# Tuning a minibinder against 7-cyano-7-deazaguanine synthase

The target, 7-cyano-7-deazaguanine synthase from Hyphomonas: MTADDSIETVVLVSGGIDSAACAAMYANNGGSTTGVFVDYGHPAAIEEFASAEKVCAALGIPLLKTSFSTDRITGPGEIVGRNALLIWSAVFASGIKKGVIAIGVHAGTTYYDCSSTFITRMDNMLAESTNGLVRISAPFVNASKSEVFSYLQRSKVEASLTYSCESGSKEPCGICASCQDRTKLGLR

The starting design, a 66-residue minibinder: MTLRELLEKVEAKKNEPDAKEKAAEIFKKYKEEDGGSLGTFAYLLARVMGQEEAYKFLFFIINKNN

Co-folded model of the target and the binder:
């Protein structure tokens, strides 16, 4: 494949450090990049979306929002199949025909849907569904949290623009796994 | 030589110590001379060498070029 201006880059942006680093990587390295935020009715959706808007504005990229409602109320912690839901929602919301869906998963998380095995299987399903035209890109899948944070620091996106509290409170709860990760990085 | 042909040569020698450095140099020229994007580069790299190997190369490239 040579120069083909129809190749799209769609980045899942959730307002947190990992997605911000991933978005910065693609936005700062040529071509056009579009962010997608998925609101699946989770508690943090309002604050996460506000953060995703700030991150995308800082990067100069458009942000699409897609949402759906459910009677189920999720709590903090692992949500089974969440990254599968996010990936396919980004495919649907963007209408991508040819290109990559980028996601900021990394090796520091033990959840199956953050693993290279999961990403490979989802990529194969997406490739089969699109005749090889749409692929998943997970550039941090073998990186630690500190390596992802170091990349964000080298980018032009301030970490203060990011939000990751799983409870959705304006003041971070301080007790969820995501708040503890921020504390370990020296962030609020 | 096309970007695909260059990446196929890298894949053929992927276990050599300088394989990732060669890939990073190819991306730099692709971006600077052809106006290419990381998204397109990642797309093609995965088609040439498979996704597992491509992620190792991409991680090196992003650290080299940032």
């Amino acid at each position: 494949m040579t120069a083909d201006d129809s190749i799209e880059t769609v980045v899942l942006v959730s307002g947190g450090i990992d997605s911000a680093a991933c978005a910065a990587m693609y936005a700062n390295n040529g071509g056009s990049t579009t962010g997608v935020f998925v609101d699946y009715g989770h508690p943090a959706a309002i604050e996460e979306f506000a953060s995703a808007e700030k991150v995308c504005a800082a990067l100069g990229i458009p942000l699409l929002k897609t949402s759906f409602s459910t009677d189920r109320i999720t709590g903090p912690g692992e949500i089974v199949g969440r990254n599968a839901l996010l990936i396919w929602s980004a495919v649907f919301a963007s209408g991508i025909k040819k290109g990559v869906i980028a996601i900021g998963v990394h090796a520091g998380t033990t959840y199956y849907d953050c693993s290279s095995t999961f990403i490979t299987r989802m990529d194969n399903m997406l490739a089969e569904s699109t005749n090889g035209l749409v692929r998943i890109s997970a550039p941090f899948v073998n990186a630690s949290k500190s390596e992802v944070f170091s990349y964000l620091q080298r980018s032009k996106v301030e970490a203060s623009l990011t939000y990751s509290c799983e409870s959705g409170s304006k003041e971070p709860c301080g007790i969820c796994a995501s708040c503890q990760d921020r504390t370990k990085l020296g962030l609020r | 030589m096309t970007l695909r042909e260059l990446l196929e040569k890298v894949e053929a020698k992927k276990n050599e110590p300088d394989a990732k450095e060669k890939a990073a140099e190819i991306f730099k020229k692709y971006k600077e001379e052809d106006g290419g994007s990381l998204g397109t580069f990642a797309y093609l790299l995965a088609r040439v060498m498979g996704q597992e190997e491509a992620y190792k190369f991409l991680f090196f490239i992003i650290n080299k070029n940032n």

The modelled site combined a greasy patch around the target's Ile7 and Val100, a helix carrying Met25 and Tyr26, and a strand and loop running from Arg135 to Ala143. The binder met it mainly with its third and fourth helices.

All structures and binding effects here were computed, and none was measured. Each candidate made substitutions in the best design so far and was compared with it.

## 1. G39V

G39V made predicted binding much weaker. Gly39, in the binder's third helix, had grazed the target's Thr9, Tyr26 and Val100. The valine version could not be placed reliably, but a branched side chain may simply need more room than this spot offers.

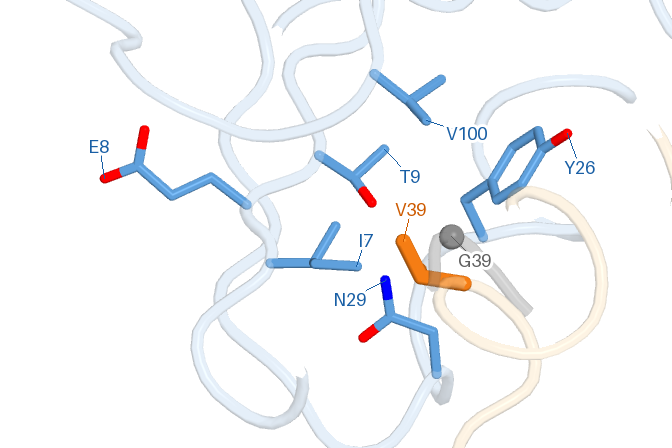
G39V near the target's Thr9, Tyr26 and Val100, with the old side chain gray, the new one orange and target residues blue. Only one of the repeated predictions is pictured each time, with dashes for its possible hydrogen bonds; only those that persist from model to model count as bonds in the text.

## 2. T40Y and Y43V

With T40Y and Y43V, predicted binding weakened. In the third helix, Thr40 had brushed the target's Ile7, while Tyr43 had covered Ile7, Gly99, Val100, Leu133 and Arg135 and hydrogen-bonded to the Gly132 backbone. Moving the bulk from one position to the other left the pose uncertain, and either substitution could be responsible.

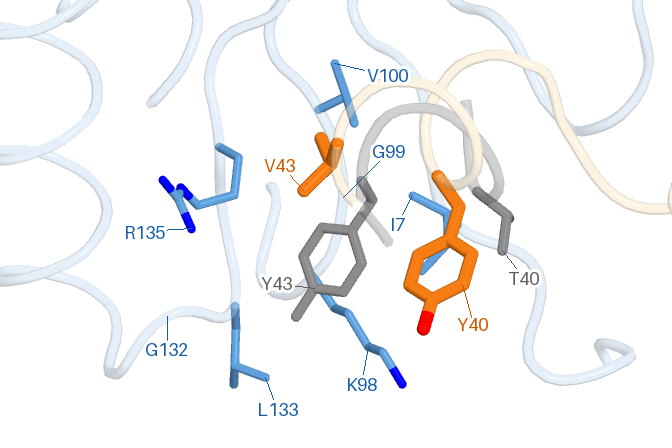
T40Y and Y43V beside the target's Ile7, Val100 and Arg135.

## 3. F27S and F59W

F27S with F59W gave far weaker predicted binding. Phe27, in the second helix, had rested on the target's Asn29, and Phe59, in the fourth, on its Ala143 and Glu147. No dependable pose emerged to distinguish the cost of removing one ring from that of enlarging the other.

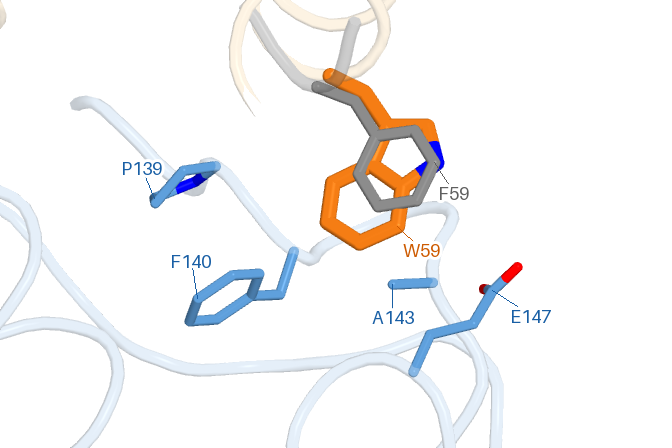
F59W beside the target's Phe140, Ala143 and Glu147.

## 4. Y43I

Y43I left predicted binding about the same. Isoleucine kept the tyrosine's contacts with the target's Gly99, Val100 and Arg135, but lost Ile7, Leu133 and the Gly132 hydrogen bond. Covering part of the patch with a hydrophobic side chain appeared sufficient. Tyrosine was retained.

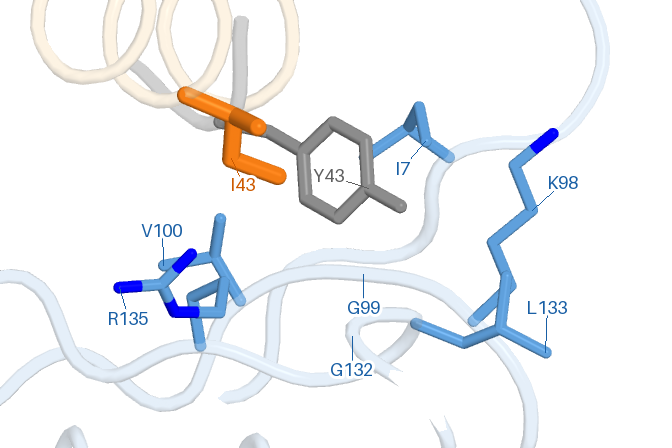
Y43I against the target's Gly99, Val100 and Arg135.

## 5. M1V and E52D

Predicted binding grew stronger with M1V and E52D, and both were carried forward. Neither original residue had touched the target consistently. Now the binder's N-terminal Val1 brushed the target's Met1 and Thr2, and Asp52, a shorter acid in the fourth helix, just reached the target's Thr120. Such faint contacts explain little of the gain.

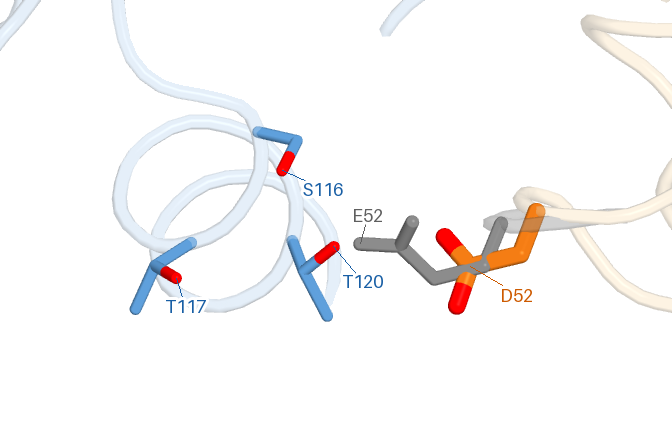
E52D near the target's Ser116, Thr117 and Thr120.

## 6. L6F and D34A

Pairing L6F with D34A weakened predicted binding. Position 6, in the first helix, lay against the target's Met1 with either side chain. Asp34, in the second helix, had leaned on that methionine and hydrogen-bonded to its backbone, whereas alanine hardly reached it. The lost bond is a plausible cause, though the larger phenylalanine may also have mattered.

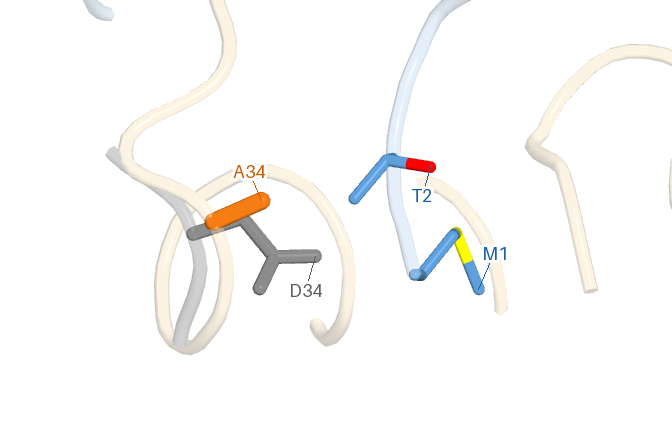
D34A beside the target's Met1 and Thr2.

## 7. T2R and Q51H

T2R and Q51H produced weaker predicted binding. Near the binder's N-terminus, arginine lost threonine's faint touch on the target's Thr2. In the fourth helix, His51 preserved glutamine's packing and hydrogen bond with the target's Asp123, but not its bond to the Ile136 backbone, perhaps because a ring is less adaptable.

Elsewhere, the binder's Asp52 gained a hydrogen bond to the target's Ser116, and its Tyr43 slipped off the target's Gly99. Neither substitution was tested alone.

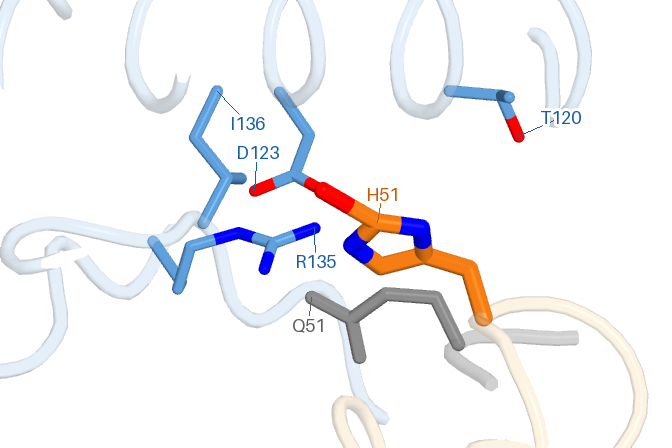
Q51H beside the target's Asp123 and Ile136.

## 8. S37D

S37D resulted in weaker predicted binding. Ser37, in the loop before the third helix, had sat against the target's Gly30. Aspartate reached Gly31 too, but the binder's Lys31 stopped packing against the target's Asn29. A charge may be costly beside a glycine loop with no positive side chain to balance it.

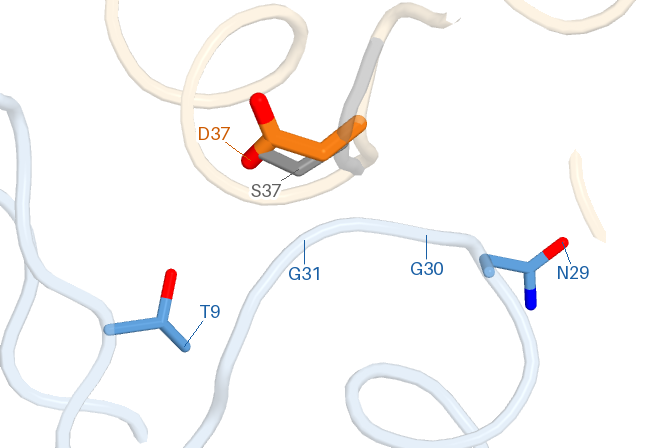
S37D beside the target's Asn29, Gly30 and Gly31.

## 9. F27Y and I62T

Under F27Y and I62T, predicted binding fell sharply. Phe27 had contacted the target's Asn29, and Ile62, in the fourth helix, had nestled against its Met25 and Tyr151. Both substitutions put a hydroxyl on a nonpolar side chain, which can be costly if buried. The resulting pose was too uncertain to test that idea.

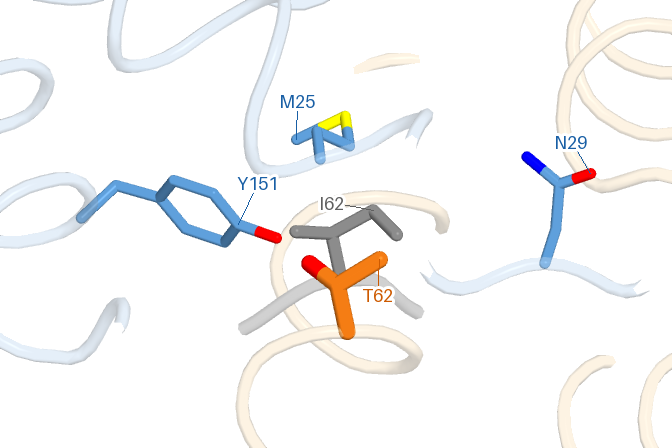
I62T beside the target's Met25 and Tyr151.

## 10. Y55F

Y55F made little difference to predicted binding and was not kept. The fourth-helix ring still lay against the target's Ile119, Ser137, Ala138 and Val141. Without a hydroxyl it lost the hydrogen bonds to the Ile136 and Ala138 backbone, and the binder's Asn63 also lost its bond to the target's Arg154. Tyrosine's bonds seemed to offer little net benefit.

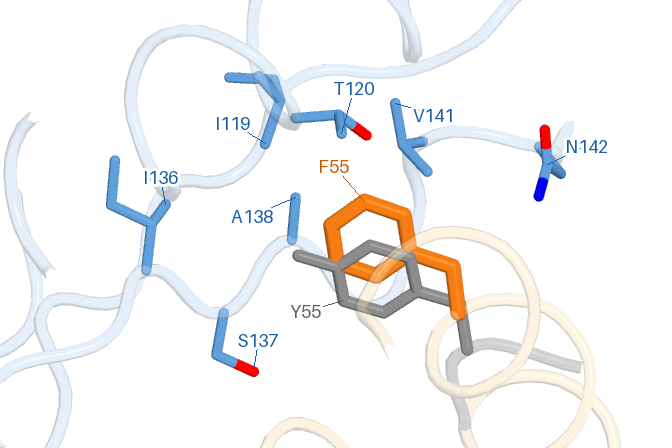
Y55F against the target's Ile119, Ser137, Ala138 and Val141.

## 11. F27L

F27L alone made predicted binding far weaker, with no trustworthy pose. Phe27's modest contact with the target's Asn29 hardly explains that. Serine and tyrosine here had also accompanied large losses, so phenylalanine may help hold the binder's own helices in shape.

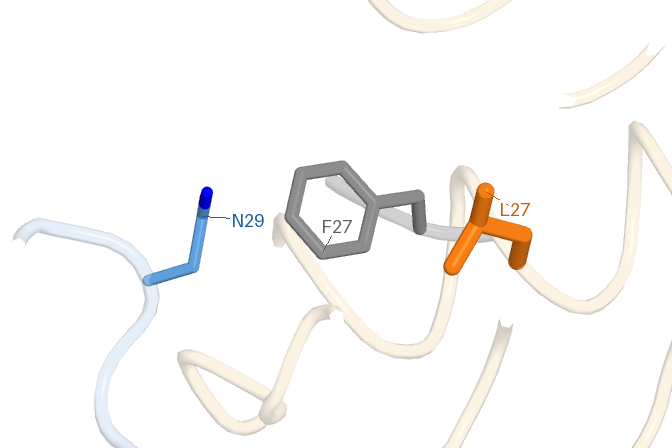
F27L near the target's Asn29.

## 12. L38S and A42T

L38S with A42T brought much weaker predicted binding. In the third helix, Leu38 had fitted against the target's Met25, Tyr26 and Asn29, with a backbone-to-backbone hydrogen bond to Asn29. Ala42 had skimmed the target's Tyr26 and Ser137. Serine may have stripped away hydrophobic contact, or threonine may have crowded the surface. The model settled on no clear arrangement.

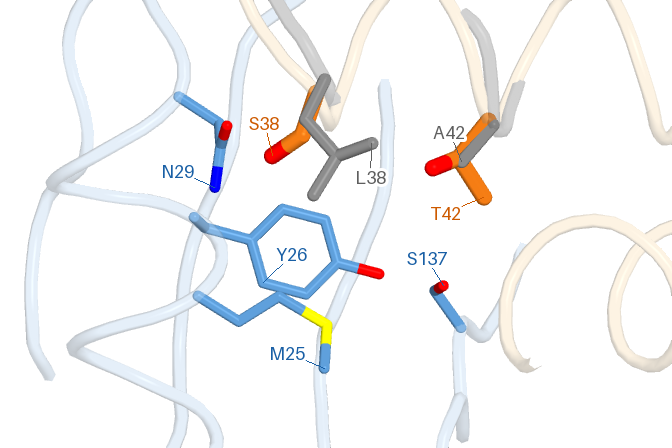
L38S and A42T, laid onto the earlier design's pose, near the target's Met25, Tyr26, Asn29 and Ser137.

## 13. L58W

Predicted binding was much weaker after L58W. Leu58, in the fourth helix, had rested on the target's Pro139. Tryptophan often stacks well on proline, but may have been too bulky here. With the pose unresolved, crowding remains an inference.

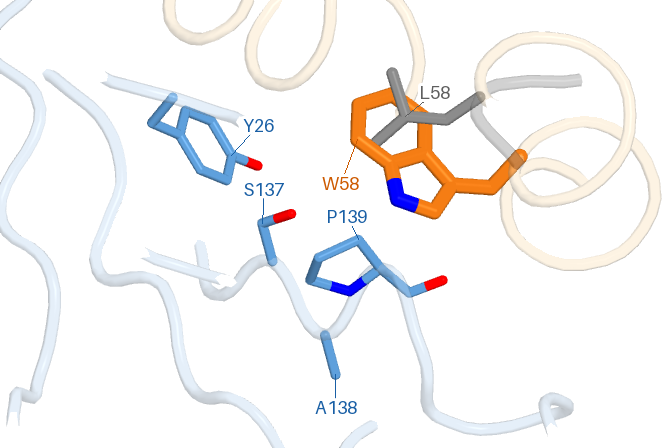
L58W near the target's Tyr26 and Pro139.

## 14. Y55N

Y55N made predicted binding much stronger and joined the best design so far. Asparagine kept the hydrogen bond to the target's Ala138 backbone and contact with Ala138 and Val141, while giving up Ile119, Ser137 and the Ile136 bond.

The third helix shifted its contacts too: Ala42 now packed against the target's Tyr26, and Ala46 against its Arg135, adding a backbone hydrogen bond there. Meanwhile, the binder's Phe27 left the target's Asn29, and its Tyr43 and Gln51 lost their bonds to the target's Gly132 and Asp123, respectively. Since tyrosine and phenylalanine had performed alike, removing the ring may have let the binder settle closer while still satisfying the target's backbone.

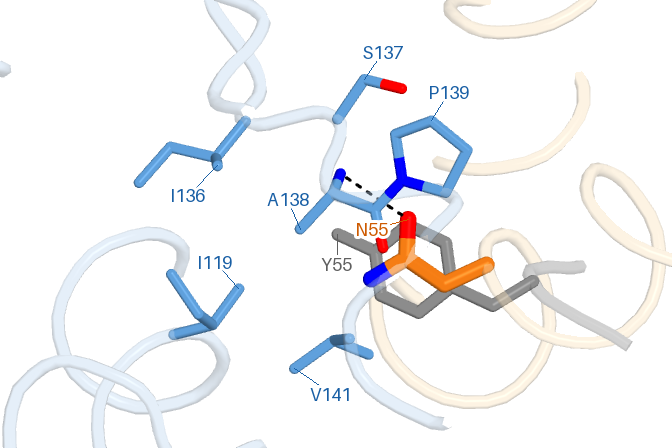
Y55N beside the target's Ala138 and Val141.

## 15. V1M and N66Q

V1M and N66Q left predicted binding essentially unchanged, so neither was adopted. Position 1 now had no consistent target contact with either residue. At the C-terminus, the longer glutamine lay against the target's Tyr151 and Arg154, which asparagine had only grazed. The binder's Ala46, however, lost its hydrogen bond to the target's Arg135.

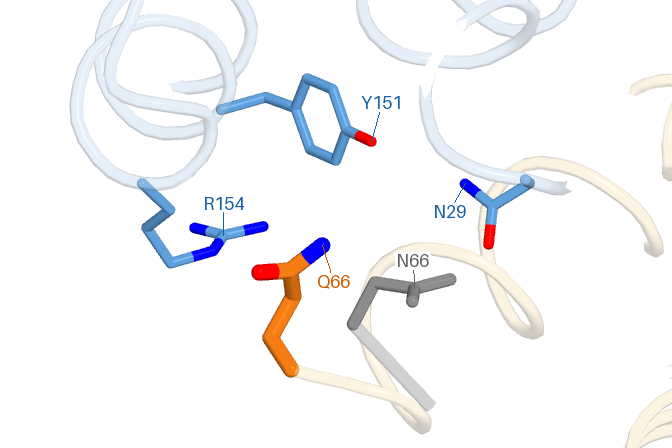
N66Q beside the target's Tyr151 and Arg154.

## 16. Y43M and G50A

With Y43M and G50A, predicted binding held roughly steady, and the pair was not kept. Methionine retained the target's Gly99, Leu133 and Arg135, exchanging Ile7 and Lys98 for Val100. In the loop after the third helix, Ala50 lost glycine's slight contact with the target's Arg135.

The binder's Gln51 gained packing with the target's Thr120, and its Asp52 a hydrogen bond to the target's Asn142. Its Thr40 lost contact with the target's Ile7, and its Ala46 and Arg47 lost their bonds to the target's Arg135 and Gly132. These trades apparently balanced out.

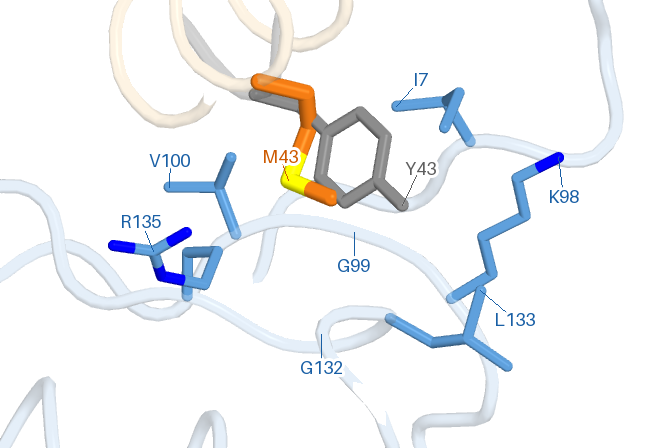
Y43M against the target's Gly99, Val100, Leu133 and Arg135.

## What this target wants from a binder

The best design overall was candidate 14, carrying M1V, E52D and Y55N. Its modelled interface was confident, and its predicted binding was much stronger than the starting design's.

Final sequence: VTLRELLEKVEAKKNEPDAKEKAAEIFKKYKEEDGGSLGTFAYLLARVMGQDEANKFLFFIINKNN

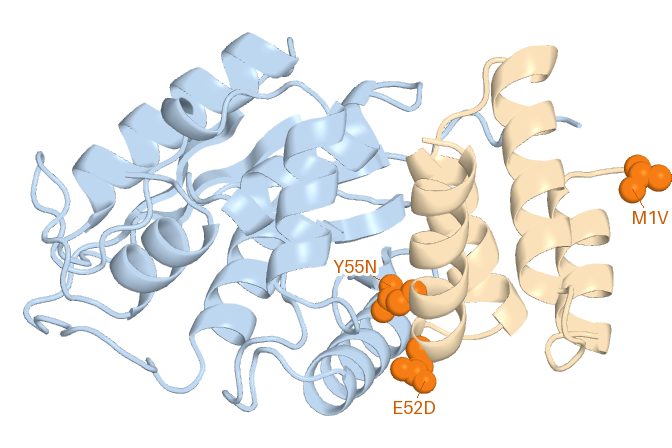
The final complex, with the target pale blue, the binder pale orange and side chains that differ from the start as orange spheres.

The predictions favor a close fit along the binder's third helix, with Leu38 against the target's Met25 and Tyr26 and small residues at positions 39, 42 and 46. Position 43 appears to need hydrophobic cover for the patch around the target's Gly99 and Arg135, whether from tyrosine, isoleucine or methionine.

On the fourth helix, the clearest preference was for a compact polar residue, Asn55, bonding to the target's Ala138 backbone. Nonpolar Leu58, Phe59 and Ile62 are worth preserving, though the latter two were only changed alongside position 27. Val1 and Asp52 were favored as a pair.

The predictions argue against replacing the binder's Phe27, adding bulk at 39 or 58, placing an acid at 37, or keeping a ring at 55. Close fit seemed to matter more than extra contacts.